Interviewer: The target is peptidyl-prolyl cis-trans isomerase C: MAKSAAALHILVKEEKLAHEILAKLERGISFDHLAKRYSKCPSGRHGGDLGEFPQGTMVGPFDQAVFSCPLLKPYGPVKTKFGYHIIKVLYRR

The starting minibinder is: GVSARAVMRLNGRLFREEMRLGVGDLAESPDVRLTVRLAREILPDASDEEIREAVKAVLEDYKEVGIIKDDEELERKLREAEEILRRR

Backbone model:
Amino acid sequence: MAKSAAALHILVKEEKLAHEILAKLERGISFDHLAKRYSKCPSGRHGGDLGEFPQGTMVGPFDQAVFSCPLLKPYGPVKTKFGYHIIKVLYRR
Amino acid sequence: GVSARAVMRLNGRLFREEMRLGVGDLAESPDVRLTVRLAREILPDASDEEIREAVKAVLEDYKEVGIIKDDEELERKLREAEEILRRR
Repeated sequence: MAKSAAALHILVKEEKLAHEILAKLERGISFDHLAKRYSKCPSGRHGGDLGEFPQGTMVGPFDQAVFSCPLLKPYGPVKTKFGYHIIKVLYRR
Repeated sequence: GVSARAVMRLNGRLFREEMRLGVGDLAESPDVRLTVRLAREILPDASDEEIREAVKAVLEDYKEVGIIKDDEELERKLREAEEILRRR
């Protein structure tokens, strides 16, 4: 079956910061707030929203995480050539 | 005016193109020609002014996160966008 997913992400350059952000998410600090504050991706200005995209359109580690991790739970860090991602998949279909 | 949702969609498309192509990284500002093209694809019925507004908003996001370093670089990118839109 063809699949797509909608996801948010936060991109940072250092693994230590990614773990600190994950700890803040666990304490209930909003993904939107942390994306706006810490993300080095321009999408962070809008809560890290990447919209919906088909499986196979992102770089391998990112794509694998998006299509395998639990929904609605922050997941990461995922390492790519851009740095370290924290991902929150909203839905798959 | 251009909606926040349209700017968000353009940001996502730019990120996907950069990840898919495997070129550049987020430390370098986006190709303005690509940015205009993607804005046209997302907003197929938009006027040139609306496309300009969407491109400007996205490039401002790039400046906010430090990829575009200052107002001079932003202005150069915006002038490039104007030239691309004026050509057709």

Designer: Every structure and binding effect here is computed, not measured.

Interviewer: Binder Phe15 touches target His9, Cys41, Leu50, Met58 and His85; binder Leu26 meets target Leu11, Cys41 and Phe82; binder Asp61 contacts target Pro42, Arg45 and His46. Which way does binding move with p.Phe15Tyr + p.Leu26Arg + p.Asp61Ala?

Designer: Sharply downward, in the prediction, with no reliable pose. Adding polarity to greasy contacts may hurt, but no single mutation can be blamed.

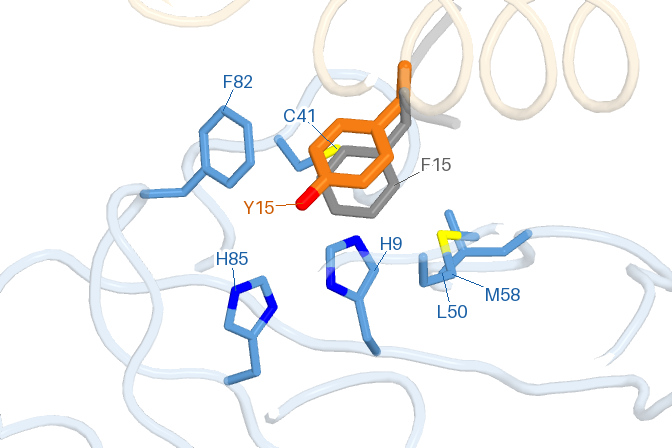
p.Phe15Tyr overlaid on the earlier pose, with the old side chain gray, the new orange, and target residues, including His9 and Met58, blue. Each close-up shows one of several predicted models, with close polar atoms joined by dashes; the discussion ignores those that don't recur across predictions.

Interviewer: Binder Arg16 hydrogen-bonds to the target's Glu52 backbone and lies against its Phe53 and Met58. How does p.Arg16His alter recognition?

Designer: Predicted recognition worsens, and the binder's placement becomes uncertain. Histidine may lack the necessary reach and flexibility.

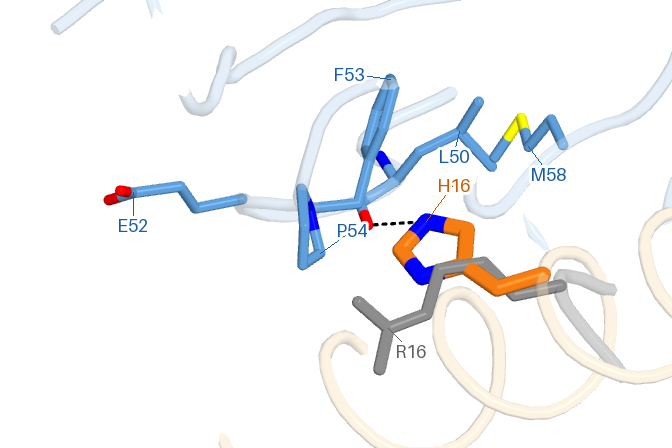
p.Arg16His beside target Glu52, Phe53 and Met58.

Interviewer: Binder Gly24, in helix 2, grazes target Lys81 and Phe82. Is p.Gly24Ala an improvement?

Designer: Yes, a predicted improvement, and it becomes the baseline. Alanine only brushes Lys81, while binder Asp25 gains a salt bridge to target Lys13. Replacing flexible glycine may steady the helix.

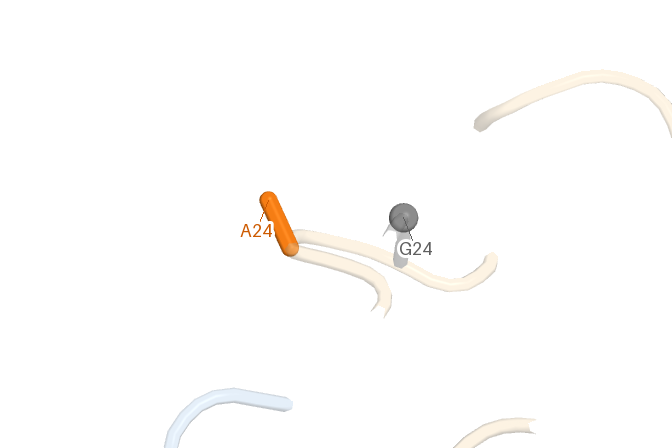
p.Gly24Ala, with no target residue close enough to draw.

Interviewer: Binder Asp61 rests on target Pro42 and Arg45 and hydrogen-bonds to target His46. Claim: p.Asp61Pro makes a better binder. Agree or disagree?

Designer: Disagree; it is predicted to bind far worse. No dependable pose emerges. Proline cannot make that hydrogen bond and probably distorts helix 4.

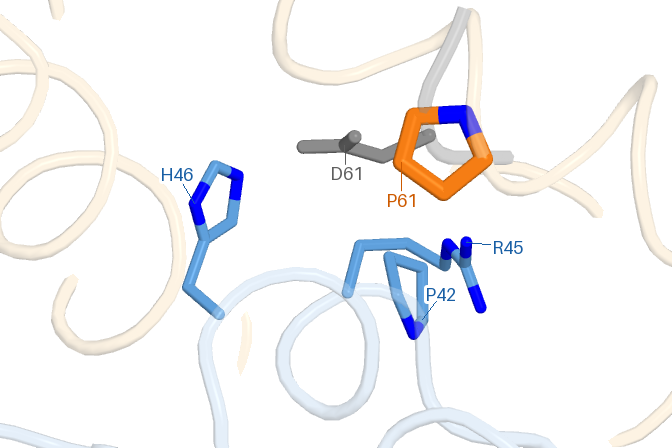
p.Asp61Pro overlaid on the earlier pose, near target Pro42, Arg45 and His46.

Interviewer: Rank p.Asp61Asn, at that same contact, against the baseline. Which binds more strongly?

Designer: The baseline, by prediction. Asparagine keeps the packing and hydrogen bond, so contacts don't explain the loss. Aspartate's negative charge may matter beside target Arg45.

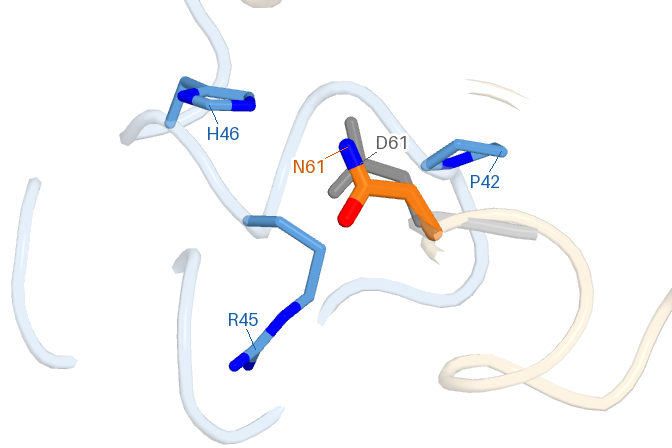
p.Asp61Asn with target Pro42, Arg45 and His46.

Interviewer: Binder Ile67, in a loop, leans on target Pro42. Should I expect p.Ile67Glu to boost binding?

Designer: No, expect a decline. Glutamate only skims target Lys13 and Lys40, and binder Phe15 loses target Met58. Nearby opposite charges apparently cannot replace nonpolar packing.

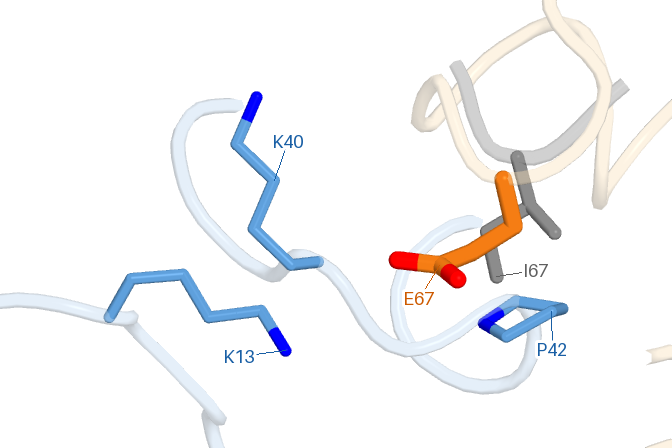
p.Ile67Glu near target Lys13, Lys40 and Pro42.

Interviewer: Binder Gly12 and Glu18 graze target Leu50 and Phe82, respectively; binder Ala27 has no lasting contact. Where does binding go with p.Gly12Ala + p.Glu18Ala + p.Ala27Val?

Designer: Upward in the model, and all three join the baseline. Ala12 settles against Leu50, Ala18 still grazes Phe82, and Val27 finds no steady partner. The binder's Asp25 salt bridge disappears, as does its Asp61 contact with target Pro42. Better packing and a firmer helix 1 could explain the gain, though no mutation is isolated.

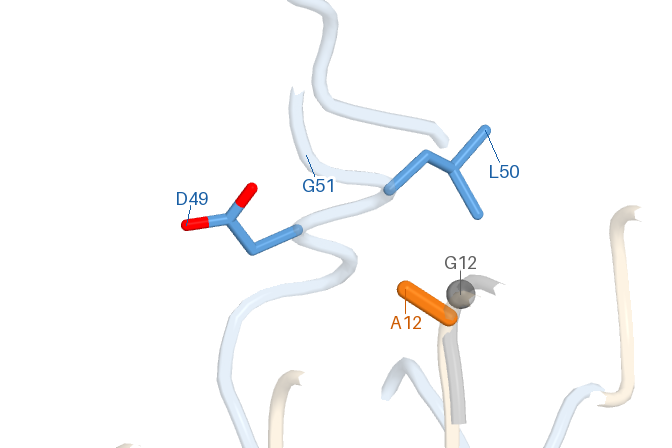
p.Gly12Ala beside target Asp49, Leu50 and Gly51.

Interviewer: Binder Tyr62 sits against target Pro42. What does p.Tyr62Phe do to recognition?

Designer: Predicted recognition is essentially unchanged, so tyrosine stays. Phenylalanine keeps the contact, suggesting that the ring suffices.

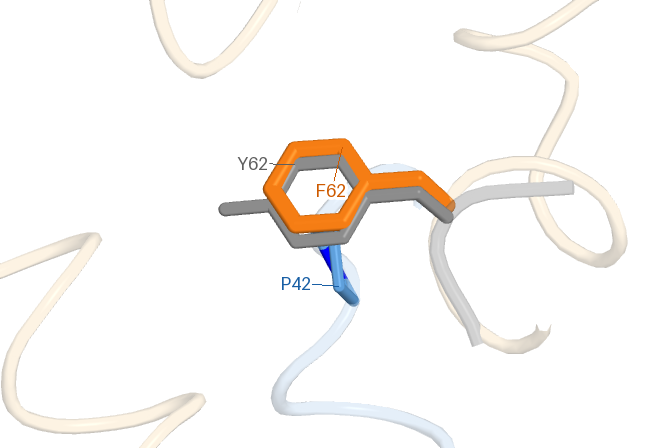
p.Tyr62Phe with target Pro42.

Interviewer: Binder Glu64 lies along target Arg45. Does p.Glu64Lys improve on the baseline?

Designer: No, it is predicted to be on par, and glutamate stays. Lysine still touches Arg45 despite their like charges, so this contact may depend mostly on the side chain's carbons.

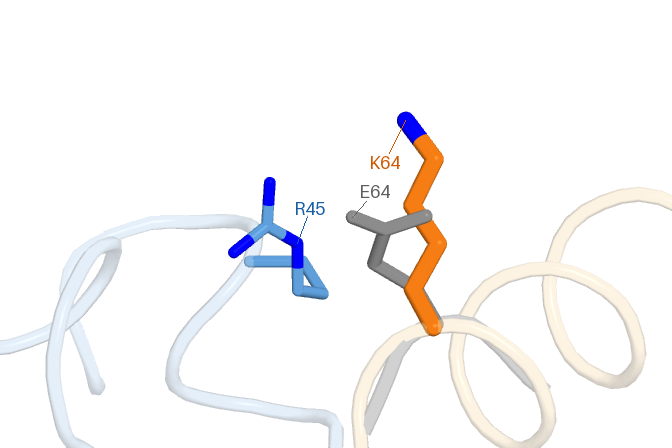
p.Glu64Lys beside target Arg45.

Interviewer: Binder Asp25 brushes target Phe82. Would you agree that p.Asp25Pro binds better?

Designer: I disagree; modelled binding is worse. Proline makes fuller contact with Phe82, but its backbone constraints may unsettle helix 2.

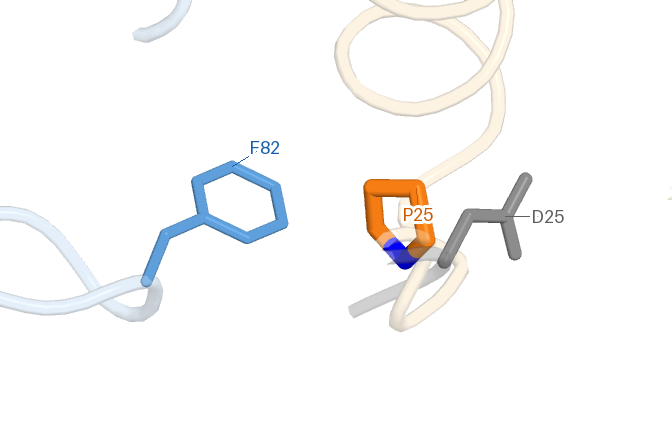
p.Asp25Pro near target Phe82.

Interviewer: Binder Ala12 touches target Leu50, binder Asp25 grazes target Phe82, and binder Leu26 meets target Cys41. Which is stronger, p.Ala12Asn + p.Asp25Met + p.Leu26Trp or the baseline?

Designer: The baseline, by a wide predicted margin. Asn12 adds a hydrogen bond to Leu50's backbone, Met25 has no steady partner, and Trp26 reaches target Leu11, Lys40 and Phe82. However, helix 1 loses contacts with target His46, Pro42 and Phe53, so the combined bulk may displace it.

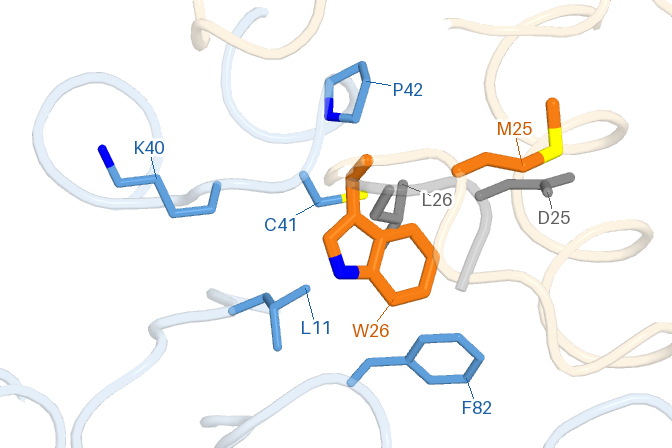
p.Leu26Trp + p.Asp25Met near target Leu11, Lys40, Cys41 and Phe82.

Interviewer: Binder Asp61 now touches target Arg45 and hydrogen-bonds to target His46. Which direction does p.Asp61Pro take binding on this baseline?

Designer: Steeply downward again, as computed. Proline keeps Arg45 but loses the hydrogen bond, and neighbouring binder Glu64 and Val65 shed contacts. That suggests a disturbed helix 4, which new contacts from helix 2 cannot offset.

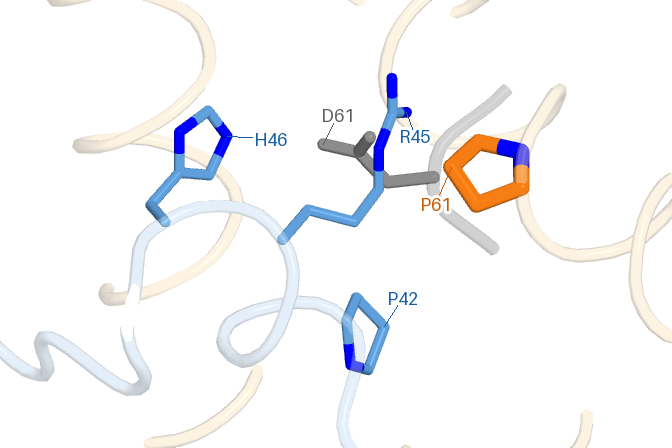
p.Asp61Pro with target Pro42, Arg45 and His46.

Interviewer: Binder Arg16 currently rests on target Phe53 and Met58. How does p.Arg16Gln affect recognition?

Designer: Predicted recognition is about the same, so arginine stays. Glutamine touches the target's Phe53 and Thr57 and hydrogen-bonds to its Leu50 backbone. A flexible polar side chain seems sufficient without positive charge.

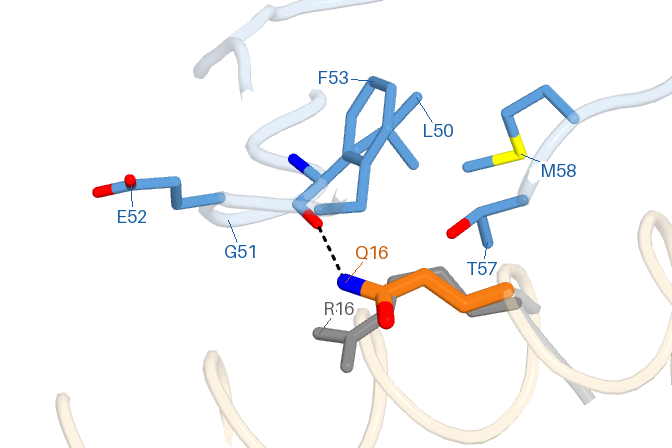
p.Arg16Gln beside target Leu50, Phe53 and Thr57.

Interviewer: Is p.Ile67Tyr, where the binder's isoleucine meets target Pro42, an improvement?

Designer: Yes, a large predicted improvement, making it the baseline. Tyrosine keeps Pro42, lies against target Lys40 and hydrogen-bonds to its backbone. Elsewhere, binder Ala24 gains target Phe82 and binder Glu28 forms a salt bridge with target Lys13, though binder Val65 loses target Cys41. The ring probably supplies the packing glutamate lacks, while the hydroxyl adds an anchor.

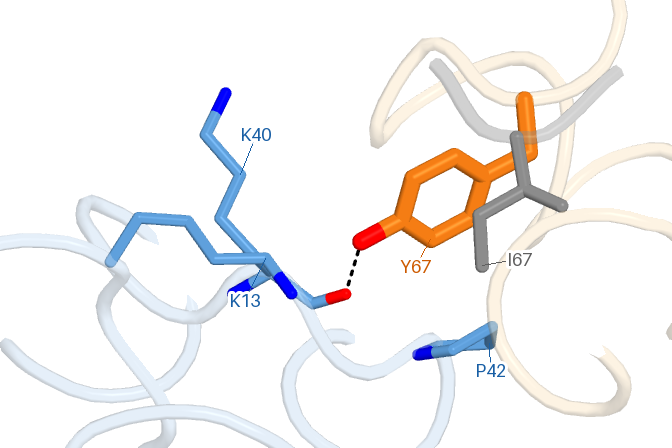
p.Ile67Tyr with target Lys13, Lys40 and Pro42.

Interviewer: Binder Phe15 nestles among target His9, Cys41, Leu50, Met58 and Phe82. Claim: p.Phe15Val binds better. Agree?

Designer: Disagree; predicted binding is far worse. Valine retains only Cys41 and Leu50, and binder Asn11 trades its hydrogen bond with target His46 for the target's Pro42 and Ser43 backbone. Valine probably leaves the pocket underfilled.

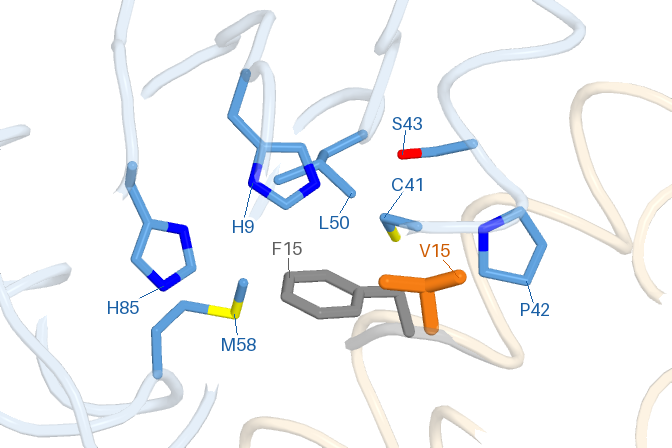
p.Phe15Val among target His9, Cys41, Leu50 and Met58.

Interviewer: Binder Arg16 now hydrogen-bonds to the target's Leu50 backbone while touching its Phe53 and Met58. How does p.Arg16Met rank?

Designer: The baseline is predicted to bind more strongly. Methionine contacts target Leu50, Phe53, Thr57 and Met58 but makes no hydrogen bond. Taken with histidine and glutamine, this suggests the position needs both flexible reach and a hydrogen-bond donor.

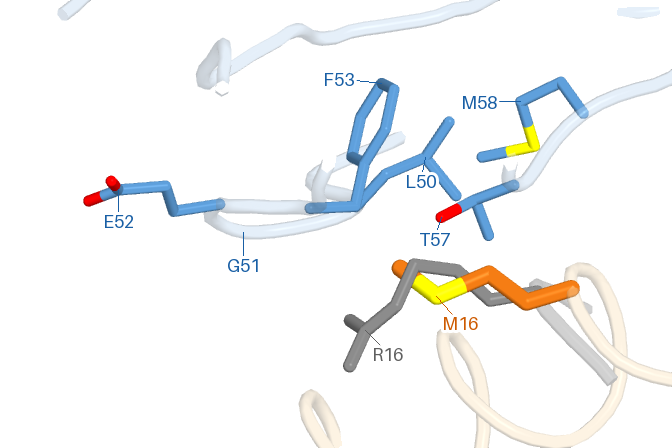
p.Arg16Met near target Leu50, Phe53, Thr57 and Met58.

Interviewer: Binder Met19 contacts target Met58, Val59, Phe62 and Phe82; binder Val23 skims target Phe82; binder Glu64 touches target Arg45. Should p.Met19Phe + p.Val23Ile + p.Glu64Trp boost binding?

Designer: No, expect a steep decline. Each replacement keeps its partners, but binder Val7 and Asn11 lose interactions with target His46, and binder Val65 loses Arg45, despite gains at binder Phe15 and Asp61. Larger side chains may shift the fit; the responsible mutation is unclear.

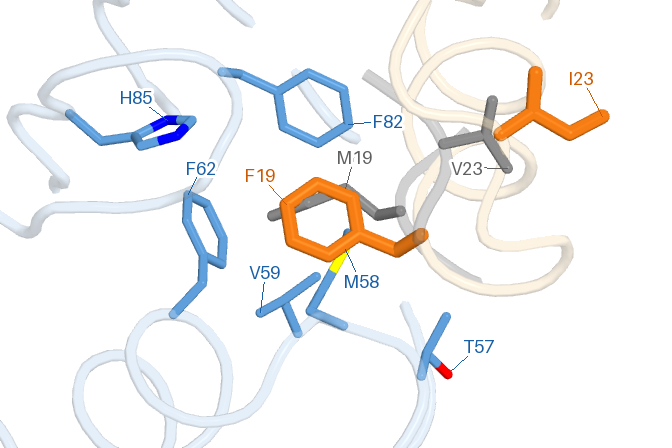
p.Met19Phe + p.Val23Ile beside target Met58, Val59, Phe62 and Phe82.

Interviewer: Binder Val7 touches target His46, binder Glu28 pairs with target Lys13, and binder Glu64 meets target Arg45. Which way does p.Val7Ala + p.Glu28Met + p.Glu64Arg move binding?

Designer: Far downward, by prediction. Ala7 hardly reaches His46, Met28 forfeits the salt bridge, and helix 1 loses further contacts. Arg64 hydrogen-bonds to the target's Pro42 backbone but brings positive charge near Arg45. Since lysine is tolerated there, repulsion alone is an unlikely explanation; the losses may add up.

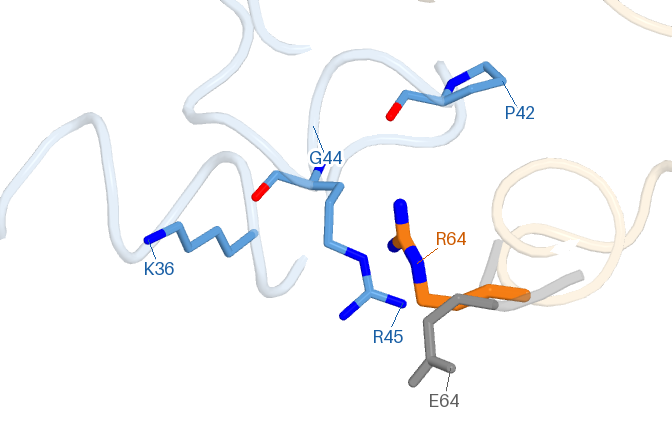
p.Glu64Arg near target Pro42 and Arg45.

Interviewer: Which design comes out best overall?

Designer: The one carrying p.Gly12Ala + p.Glu18Ala + p.Gly24Ala + p.Ala27Val + p.Ile67Tyr. It has a confidently modelled interface and is predicted to bind far better than the start.

Its sequence is: GVSARAVMRLNARLFREAMRLGVADLVESPDVRLTVRLAREILPDASDEEIREAVKAVLEDYKEVGYIKDDEELERKLREAEEILRRR

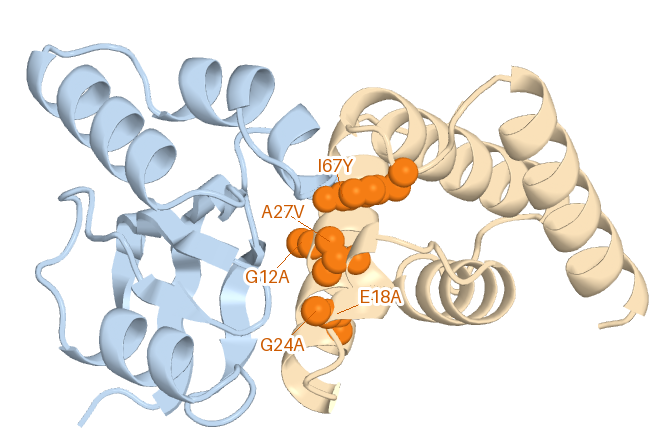
The final complex, with the target pale blue, the binder pale orange, and side chains differing from the start as orange spheres.

Interviewer: What does this target want from a binder?

Designer: The predictions favor a nonpolar core on helix 1: Phe15 filling the pocket around target His9, Cys41 and Leu50, and Met19, never changed alone, against target Met58, Val59 and Phe62. Binder position 16 suits a flexible hydrogen-bond donor, arginine or glutamine.

Along the target's Lys40 to His46 stretch, they favor a negative aspartate at binder position 61 and tyrosine at 67, which combines packing with a backbone hydrogen bond. Binder position 62 accepts tyrosine or phenylalanine, and 64 glutamate or lysine. Alanine is favored over helical glycine at 24, and possibly at 12.

They disfavor proline at binder positions 25 and 61, shrinking 15, histidine or methionine at 16, glutamate at 67, and enlarging several interface residues at once.